# An antibody interface on a *Paenibacillus alvei* transglycosylase

A methionine at the very start of the target chain marks one side of this site on a transglycosylase from *Paenibacillus alvei*. Acidic residues lie nearby, and the site extends across strands to helices that mix hydrophobic side chains with lysines. All structures and binding effects described here are computed rather than measured, and may be mistaken.

Target sequence: MNCTCNQCKHEFDIDVQSRVLFDDVEEMYFTCPKCSEHYRVTVSNTDIRKKIKQIQKATADGNVNRMKKLKKQVNKMVEDLKEEVKNHG

Starting antibody Fv: VH: EVKLVESGGGLVQPGGSLKLSCAASGITFSDYSMSWVRQTPEKRLEWVAYINKDGSEKYYPDTVKGRFTISRDNAKNSLYLQMSSLRSEDTAMYYCARPFSILGFFYGMDVWGAGTTVTVSS VL: DIQMTQSPSSLSASLGGKVTITCKASQDISKYLAWYQHKPGKGPRLLIQYADKLYPDIPSRFTGSGSGRDYSFSISNLEPEDIAIYYCLQHFFLWTFGGGTQLEIK

The two are predicted to dock like this:
């Protein structure tokens, strides 16, 4: 996927990377190759990653209603985790 | 420059088989998921196959499930579509395309080839 | 499966004008909707994804909006190069295209 850097306006194909922030919490992110500006895609913990596997199974099974419900749950869990990440010192 | 080139289209009889190829250049092919999309003579676009970067996940709509198989050879920067039990309604221009997908979420296809024509006719 | 109903199937407009195309999903797709331009002899071109996110190098005279089941796409300041078929695409549960809209410039 191609994007334009908000900071320096450089265009590039994103290269999504992962790192551990603390405990079981991981960040998926990419950086601008020109100015190194950091862009967070999402955060996850073990419970979120388990739900993502269930989304993949619902997709394979063609179960739209289950996939929709699981995506709503994951979105809520990610928002709650983002607040935890902010407060972690 | 990212470039996708399809080949292998042609004329085939109903019930026949055909294998399409897509050659990728200008990217690290093994880093990307891939898809096949077709345009029918009525100008409808239909997604027909998806494969993730290591080939561990493959998805198909019900219209082609069991008849079409997507595969890839990352060492050759190549994507394939094996079509079998072909029907007249499979007549279309077939495109390979690069989607973006992450953690079960799907996004648009931003790189497309120019297509290869498959005609299924007696 | 998620069905997409695109309207109109064809339209005609003057240079410098504005047109609007709509797509309605059979269920809530939470802004997971893209817009494509397709010209003969080429692959489709991604214009917009996630309802209103303009893809890089696409002119800002292309705009998208909507939520839930109802989505709109507009082209302002029409140019001769805009003659094409336009498609919406839901990307909430795999992919389903709308039926397409043929744009003519008179």
């Amino acid at each position: 996927m191609n994007c334009t850097c908000n900071q320096c306006k450089h265009e590039f194909d994103i290269d999504v990377q992962s790192r551990v922030l603390f405990d079981d919490v991981e960040e998926m992110y990419f950086t601008c190759p020109k100015c190194s500006e950091h862009y967070r895609v999402t955060v996850s913990n073990t419970d979120i990653r388990k739900k993502i596997k269930q989304i993949q199974k619902a997709t394979a099974d063609g179960n739209v209603n289950r996939m929709k419900k699981l995506k709503k749950q994951v979105n809520k869990m990610v928002e709650d985790l983002k607040e935890e990440v902010k407060n972690h010192g | 420059e990212v470039k996708l080139v399809e080949s292998g289209g042609g004329l085939v009889q109903p019930g026949g088989s055909l294998k399409l190829s897509c050659a990728a250049s200008g990217i690290t092919f093994s880093d990307y998921s891939m898809s096949w999309v077709r345009q029918t003579p009525e100008k409808r676009l239909e997604w027909v196959a998806y494969i993730n970067k290591d080939g561990s996940e493959k998805y198909y709509p019900d219209t082609v499930k069991g008849r079409f198989t997507i595969s890839r050879d990352n060492a050759k920067n190549s994507l394939y579509l094996q079509m079998s039990s072909l029907r007249s309604e499979d007549t279309a221009m077939y495109y390979c395309a690069r989607p973006f997908s992450i953690l079960g979420f799907f996004y648009g296809m931003d790189v497309w080839g120019a297509g290869t024509t498959v005609t299924v006719s007696s | 499966d998620i069905q997409m109903t695109q309207s109109p199937s064809s339209l005609s407009a003057s240079l410098g004008g504005k047109v609007t195309i709509t797509c309605k999903a059979s269920q809530d797709i939470s802004k997971y909707l893209a817009w494509y331009q397709h010209k003969p002899g080429k692959g489709p071109r991604l214009l917009i994804q996630y309802a209103d996110k303009l893809y890089p190098d696409i002119p800002s005279r292309f705009t998208g909006s909507g939520s839930g089941r109802d989505y709109s796409f507009s082209i302002s300041n029409l140019e001769p190069e805009d003659i094409a078929i336009y498609y919406c695409l839901q990307h909430f549960f795999l992919w389903t295209f709308g039926g397409g809209t043929q744009l003519e410039i008179k």

Numbering is sequential along each chain. At the outset, heavy-chain CDR-H3 spans the target from Met1 to Lys71, light-chain CDR-L2 meets its N-terminus, and CDR-H2 and CDR-L3 rest against its helical region.

## The helical face and adjoining strands

As a result of heavy-chain I102E/light-chain F92L, predicted affinity holds, and the starting design remains the running best. Heavy-chain Ile102 lies against target Val16 and Met28, whereas glutamate only grazes Met28. Light-chain Leu92 preserves the packing on target Met67 and Lys68 and the backbone hydrogen bond to Lys71. New hydrogen bonds elsewhere, to target Ile14 and Lys68, may offset the lost packing.

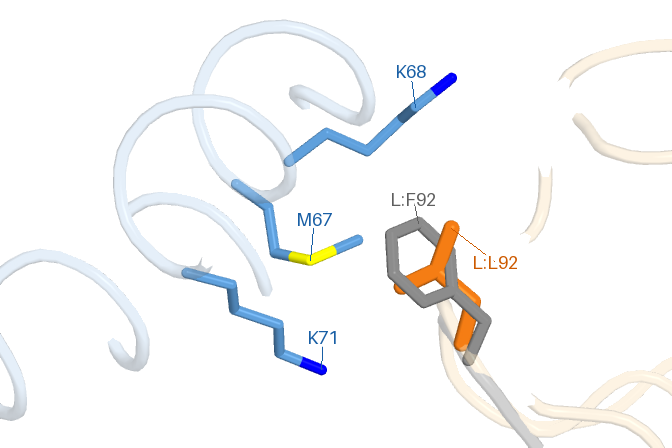
Light-chain F92L beside target Met67, Lys68 and Lys71, with the old side chain gray, the new one orange and target residues blue. Here and below, any dashes link polar atoms that lie close in one sampled model; the description keeps to bonds found in a majority of the models.

The predicted effect of heavy-chain E57Q/light-chain K53R on binding, judged against the running best, is neutral, and neither change is kept. Heavy-chain Gln57 turns a marginal contact with target Gln56 into packing and a hydrogen bond, perhaps worth little where water competes. Light-chain residue 53 has no lasting target contact in either form.

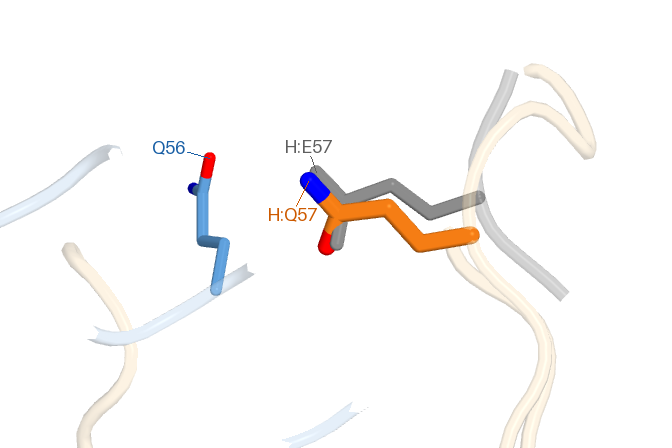
Heavy-chain E57Q beside target Gln56.

After light-chain F93W/L94Y, the modelled affinity for the target is far lower. The original phenylalanine nestles among target Thr59, Gly62, Asn63, Val64 and Met67, and the leucine also touches Thr59. The new design cannot be placed reliably, so crowding by the larger rings is only a plausible explanation.

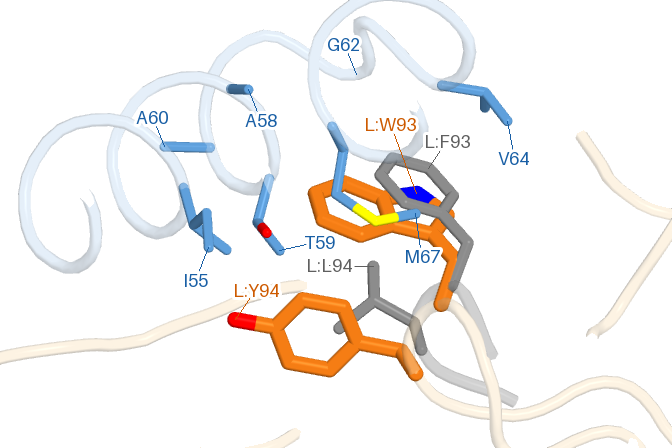
Light-chain F93W/L94Y, overlaid on the earlier pose, near target Thr59, Val64 and Met67.

What heavy-chain I102V/light-chain D28G is predicted to produce is essentially unaltered binding, so the running best stands. The shorter valine keeps target Met28 but loses Val16, and light-chain residue 28 skims target Lys68 either way. Modest trimming appears tolerable at both positions.

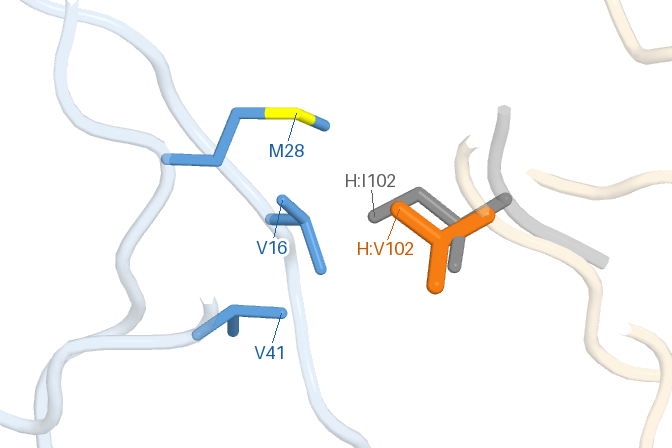
Heavy-chain I102V among target Val16, Met28 and Val41.

As a result of heavy-chain Y59A/F100L, computed affinity decreases sharply. In the running best, the tyrosine covers target Thr59 and Ala60, and the phenylalanine lies against target Met1 and Ile14. No dependable pose emerges without them. Losing broad aromatic surfaces is a likely cost, though their shares cannot be separated.

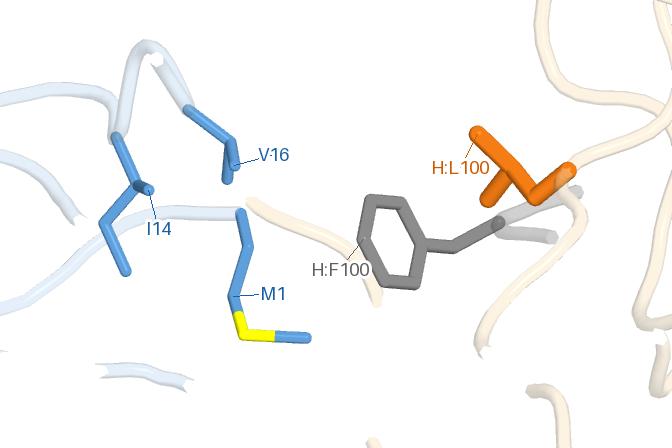
Heavy-chain F100L beside target Met1, Ile14 and Val16.

## Charged and polar residues across the site

The effect of heavy-chain R98Y/light-chain P56Y on predicted binding is a reduction. Heavy-chain Arg98 forms a salt bridge with target Asp13, which neutral tyrosine cannot reproduce, and light-chain Pro56 rests on target Cys3. Either change could be responsible, since the new arrangement is uncertain.

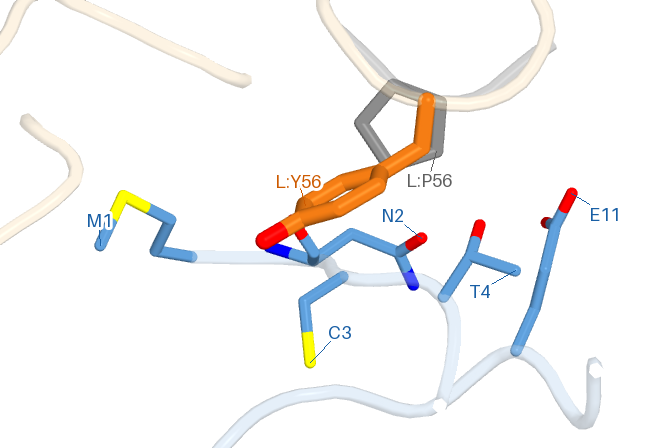
Light-chain P56Y, overlaid on the earlier pose, near target Asn2, Cys3 and Glu11.

After heavy-chain G104E/light-chain Y32E, the expected affinity is far higher, and this design becomes the running best. Where glycine scarcely reached the target, heavy-chain Glu104 lies along target Ile52, Ile55 and Gln56 and hydrogen-bonds to Gln56. Light-chain Glu32 replaces a tyrosine without a steady partner and forms a salt bridge with target Lys71. Nearby, CDR-H3 gains packing on target Val41 and Asn75. Glutamate may suit these helices because its methylene groups can pack while its carboxylate meets an amide or amine, but the credit belongs to the pair.

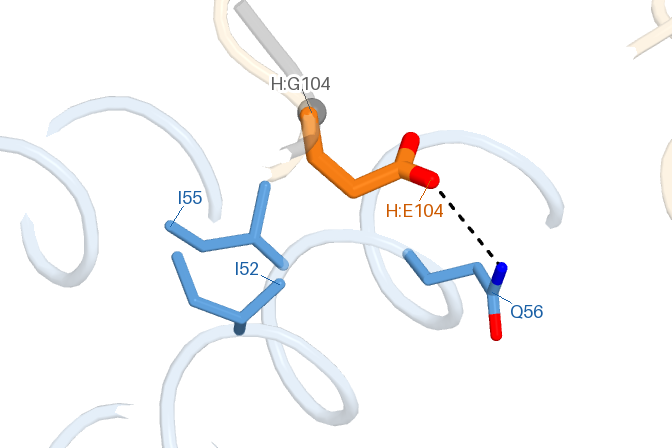
Heavy-chain G104E beside target Ile52, Ile55 and Gln56.

What heavy-chain R98K/light-chain Y55R produces is much weaker predicted binding. Light-chain Tyr55 packs against target Asn2 and hydrogen-bonds to its backbone, while heavy-chain Arg98 pairs with target Asp13. Lysine keeps the charge but lacks arginine's reach and forked tip. That difference or the lost ring may matter, and there is no trustworthy pose to distinguish them.

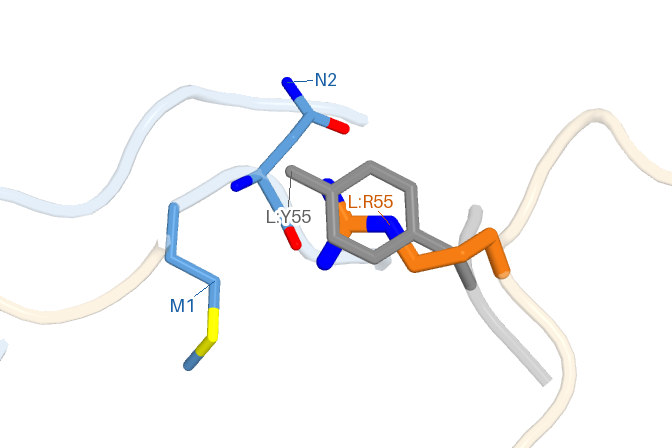
Light-chain Y55R, overlaid on the earlier pose, near target Met1 and Asn2.

As a result of heavy-chain Y59N/light-chain D28W, modelled affinity falls steeply. The pose is unresolved, but asparagine probably cannot cover target Thr59 and Ala60 as tyrosine does. Tryptophan also adds bulk where aspartate only brushed target Lys68.

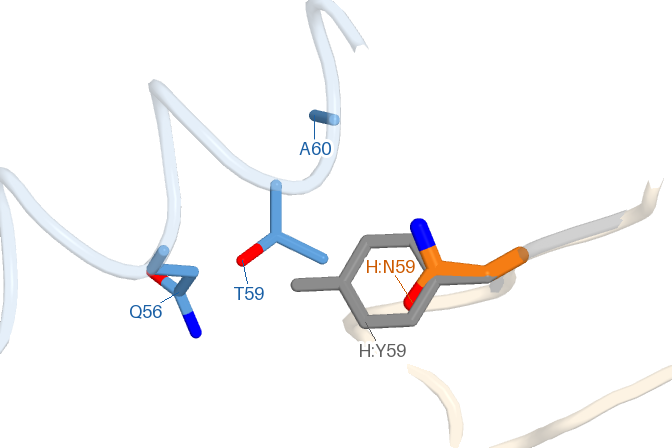
Heavy-chain Y59N, overlaid on the earlier pose, near target Gln56, Thr59 and Ala60.

## Around the target's N-terminus

The computed effect of heavy-chain F100Y/light-chain P56E on binding is a large reduction. Heavy-chain Tyr100 retains contact with target Met1 and Val16, although heavy-chain Ile102 loses Val16. Light-chain Glu56 keeps the packing on target Asn2 and Cys3 and adds a hydrogen bond to Thr4, but approaches target Glu11. Repulsion between the acids, or a hydroxyl in hydrophobic surroundings, could outweigh the new bond.

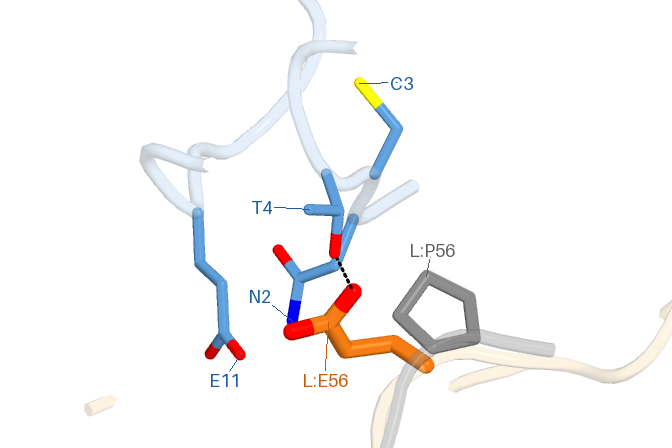
Light-chain P56E beside target Asn2, Cys3, Thr4 and Glu11.

After heavy-chain D110Y/light-chain Q49L, predicted affinity is much lower. Heavy-chain Asp110 sits near the like-charged target Asp13, and light-chain Gln49, in the framework, hardly reaches target Met1. These contacts do not explain the loss, and the design has no reliable pose. The original residues may help support the loops.

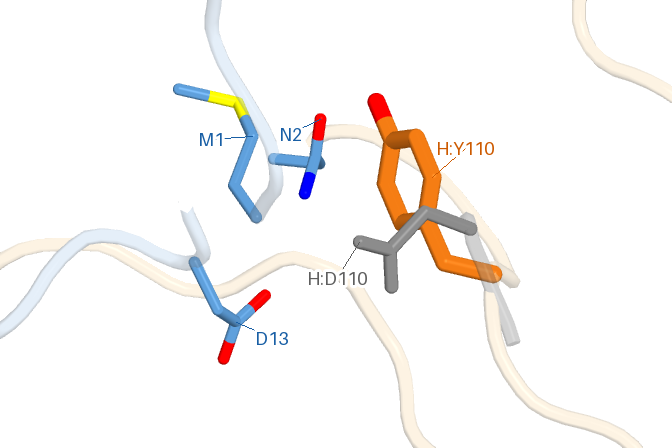
Heavy-chain D110Y, overlaid on the earlier pose, near target Met1, Asn2 and Asp13.

## The rim and the aromatic contacts

What heavy-chain Y32W/light-chain F92L produces is tighter modelled binding, and both changes enter the running best. Tryptophan gives up the tyrosine's hydrogen bonds to target Asp13 and the Ile14 backbone for glancing contacts with these residues and Met1. Light-chain Leu92 still packs on target Met67 and Lys68, but holds Lys71 only through its backbone hydrogen bond. Light-chain Gln27 and Asp28 gain hydrogen bonds to target Lys68. Those also appeared in the earlier, neutral design containing F92L, so the contacts do not fully explain the gain.

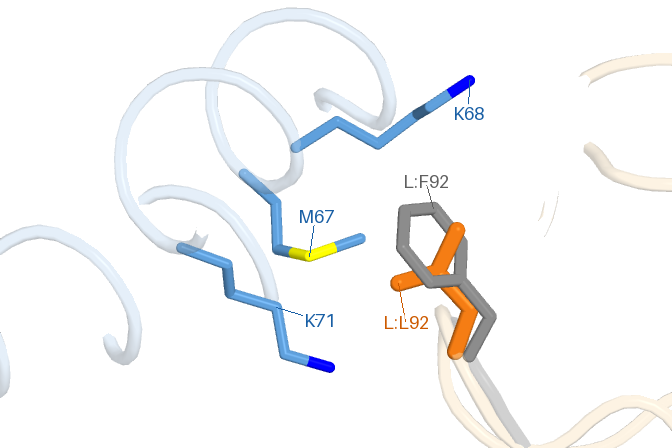
Light-chain F92L beside target Met67, Lys68 and Lys71.

As a result of heavy-chain D31S/E57L, expected affinity increases, making this design the running best. Serine removes a negative charge close to target Asp15, and leucine packs on target Gln56 as glutamate did. Heavy-chain Trp32 settles against target Met1 and heavy-chain Leu103 gains target Thr42, while light-chain Pro56 loses target Cys3. Reduced repulsion and easier burial of an uncharged side chain may both contribute.

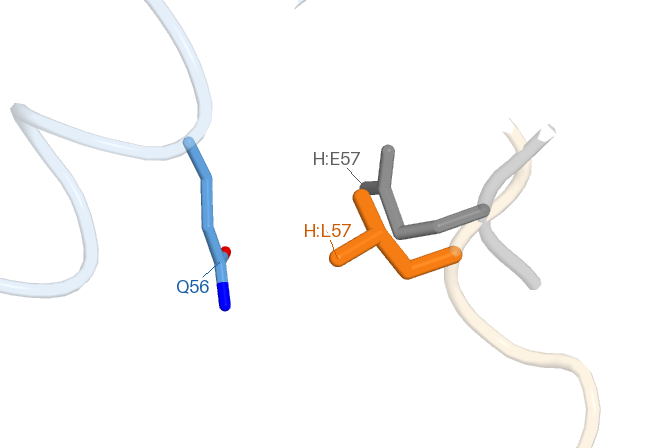
Heavy-chain E57L beside target Gln56.

Judged against the running best, the effect of heavy-chain Y59E/light-chain P56L is a large reduction in predicted binding. Glutamate keeps target Thr59 but exchanges packing on Ala60 for a hydrogen bond to its backbone. Leucine reaches target Cys3 as well as Asn2. Meanwhile, heavy-chain Phe100 and light-chain Tyr55 lose their packing on target Val16 and Asn2, respectively. The new contacts seem a poor exchange for the aromatic ones.

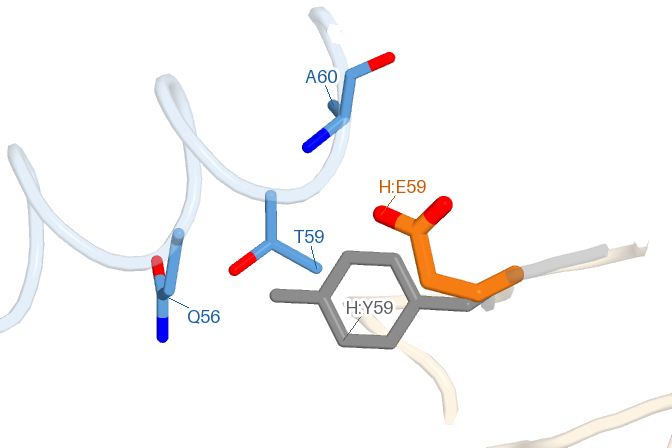
Heavy-chain Y59E beside target Gln56, Thr59 and Ala60.

After heavy-chain I102N/F105I, the computed affinity is far lower. The original isoleucine touches target Met28, Val41 and Thr42, and the phenylalanine lies across target Lys71, Val74 and Asn75. The replacements yield no credible pose. Earlier tolerance at heavy-chain position 102 casts suspicion on the lost ring, although the background has since changed and asparagine could also contribute.

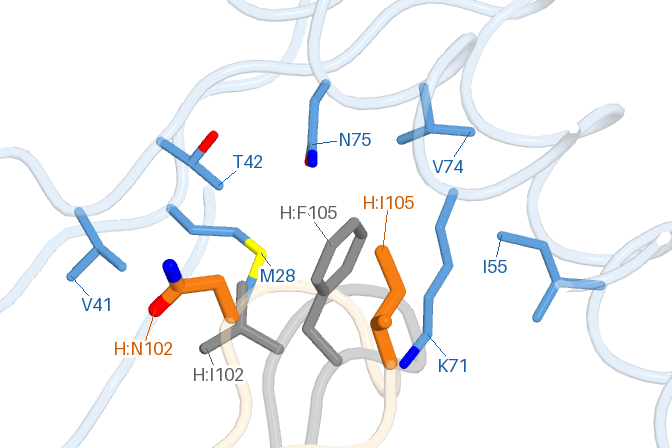
Heavy-chain I102N/F105I near target Met28, Val41, Lys71 and Val74.

What heavy-chain F100I/D110L is expected to produce is far weaker binding. The phenylalanine packs against target Met1, Ile14 and Val16, and the aspartate hydrogen-bonds to the Met1 backbone, whereas neither replacement keeps a stable contact. The antibody shifts, losing the salt bridge to target Asp13, the hydrogen bond to Asn2 and light-chain Ile2's packing on target Val64. One or both original residues probably help set the whole orientation.

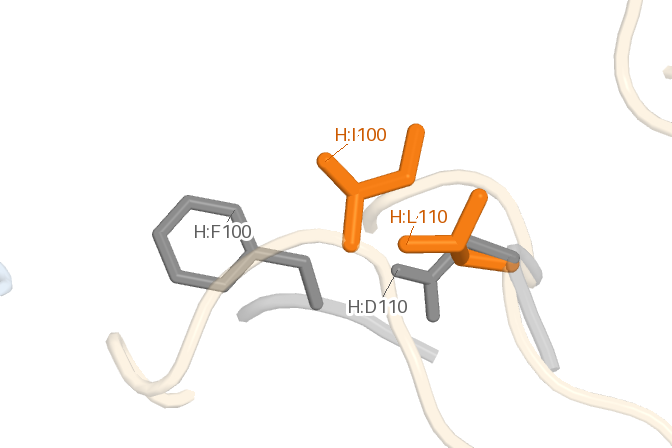
Heavy-chain F100I/D110L, with the earlier binder overlaid on the new pose.

## The interface as a whole

The best design overall carries heavy-chain D31S/Y32W/E57L/G104E and light-chain Y32E/F92L. It is predicted to bind far better than the starting antibody, and its interface is modelled with confidence.

Final sequence: VH: EVKLVESGGGLVQPGGSLKLSCAASGITFSSWSMSWVRQTPEKRLEWVAYINKDGSLKYYPDTVKGRFTISRDNAKNSLYLQMSSLRSEDTAMYYCARPFSILEFFYGMDVWGAGTTVTVSS VL: DIQMTQSPSSLSASLGGKVTITCKASQDISKELAWYQHKPGKGPRLLIQYADKLYPDIPSRFTGSGSGRDYSFSISNLEPEDIAIYYCLQHLFLWTFGGGTQLEIK

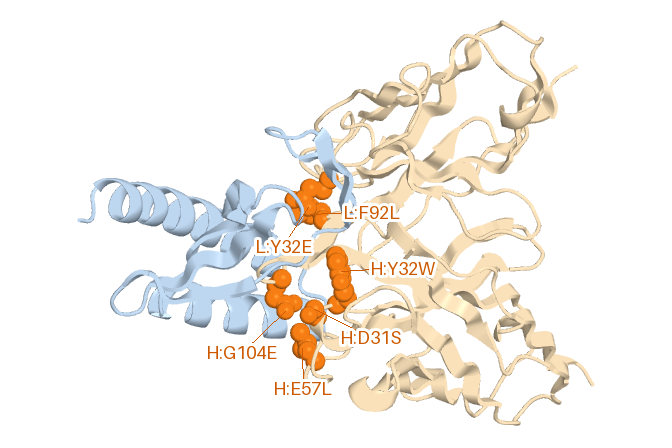
The final complex, with the target pale blue, the binder pale orange and side chains that differ from the start as orange spheres.

The predictions favor aromatic packing spread across the site: heavy-chain Phe100 at target Met1, Ile14 and Val16, heavy-chain Tyr59 at target Thr59 and Ala60, and heavy-chain Phe105 at target Lys71. Light-chain Tyr55 and Phe93 do similar work at target Asn2 and around Val64. Heavy-chain Arg98 and Asp110 are worth retaining for their polar contacts, even though the latter lies near another acid.

The favored additions are glutamates facing the helices, a small neutral residue near target Asp15, tryptophan by target Met1, and leucines by target Gln56 and Met67. Of the glutamates, heavy-chain Glu104 keeps its contacts, while the light-chain Glu32 salt bridge is not evident in the final interface. Because every change comes paired, these preferences remain inferences. The predictions argue against stripping the anchoring rings, enlarging light-chain residues 93 and 94 together, or adding an acid beside target Glu11.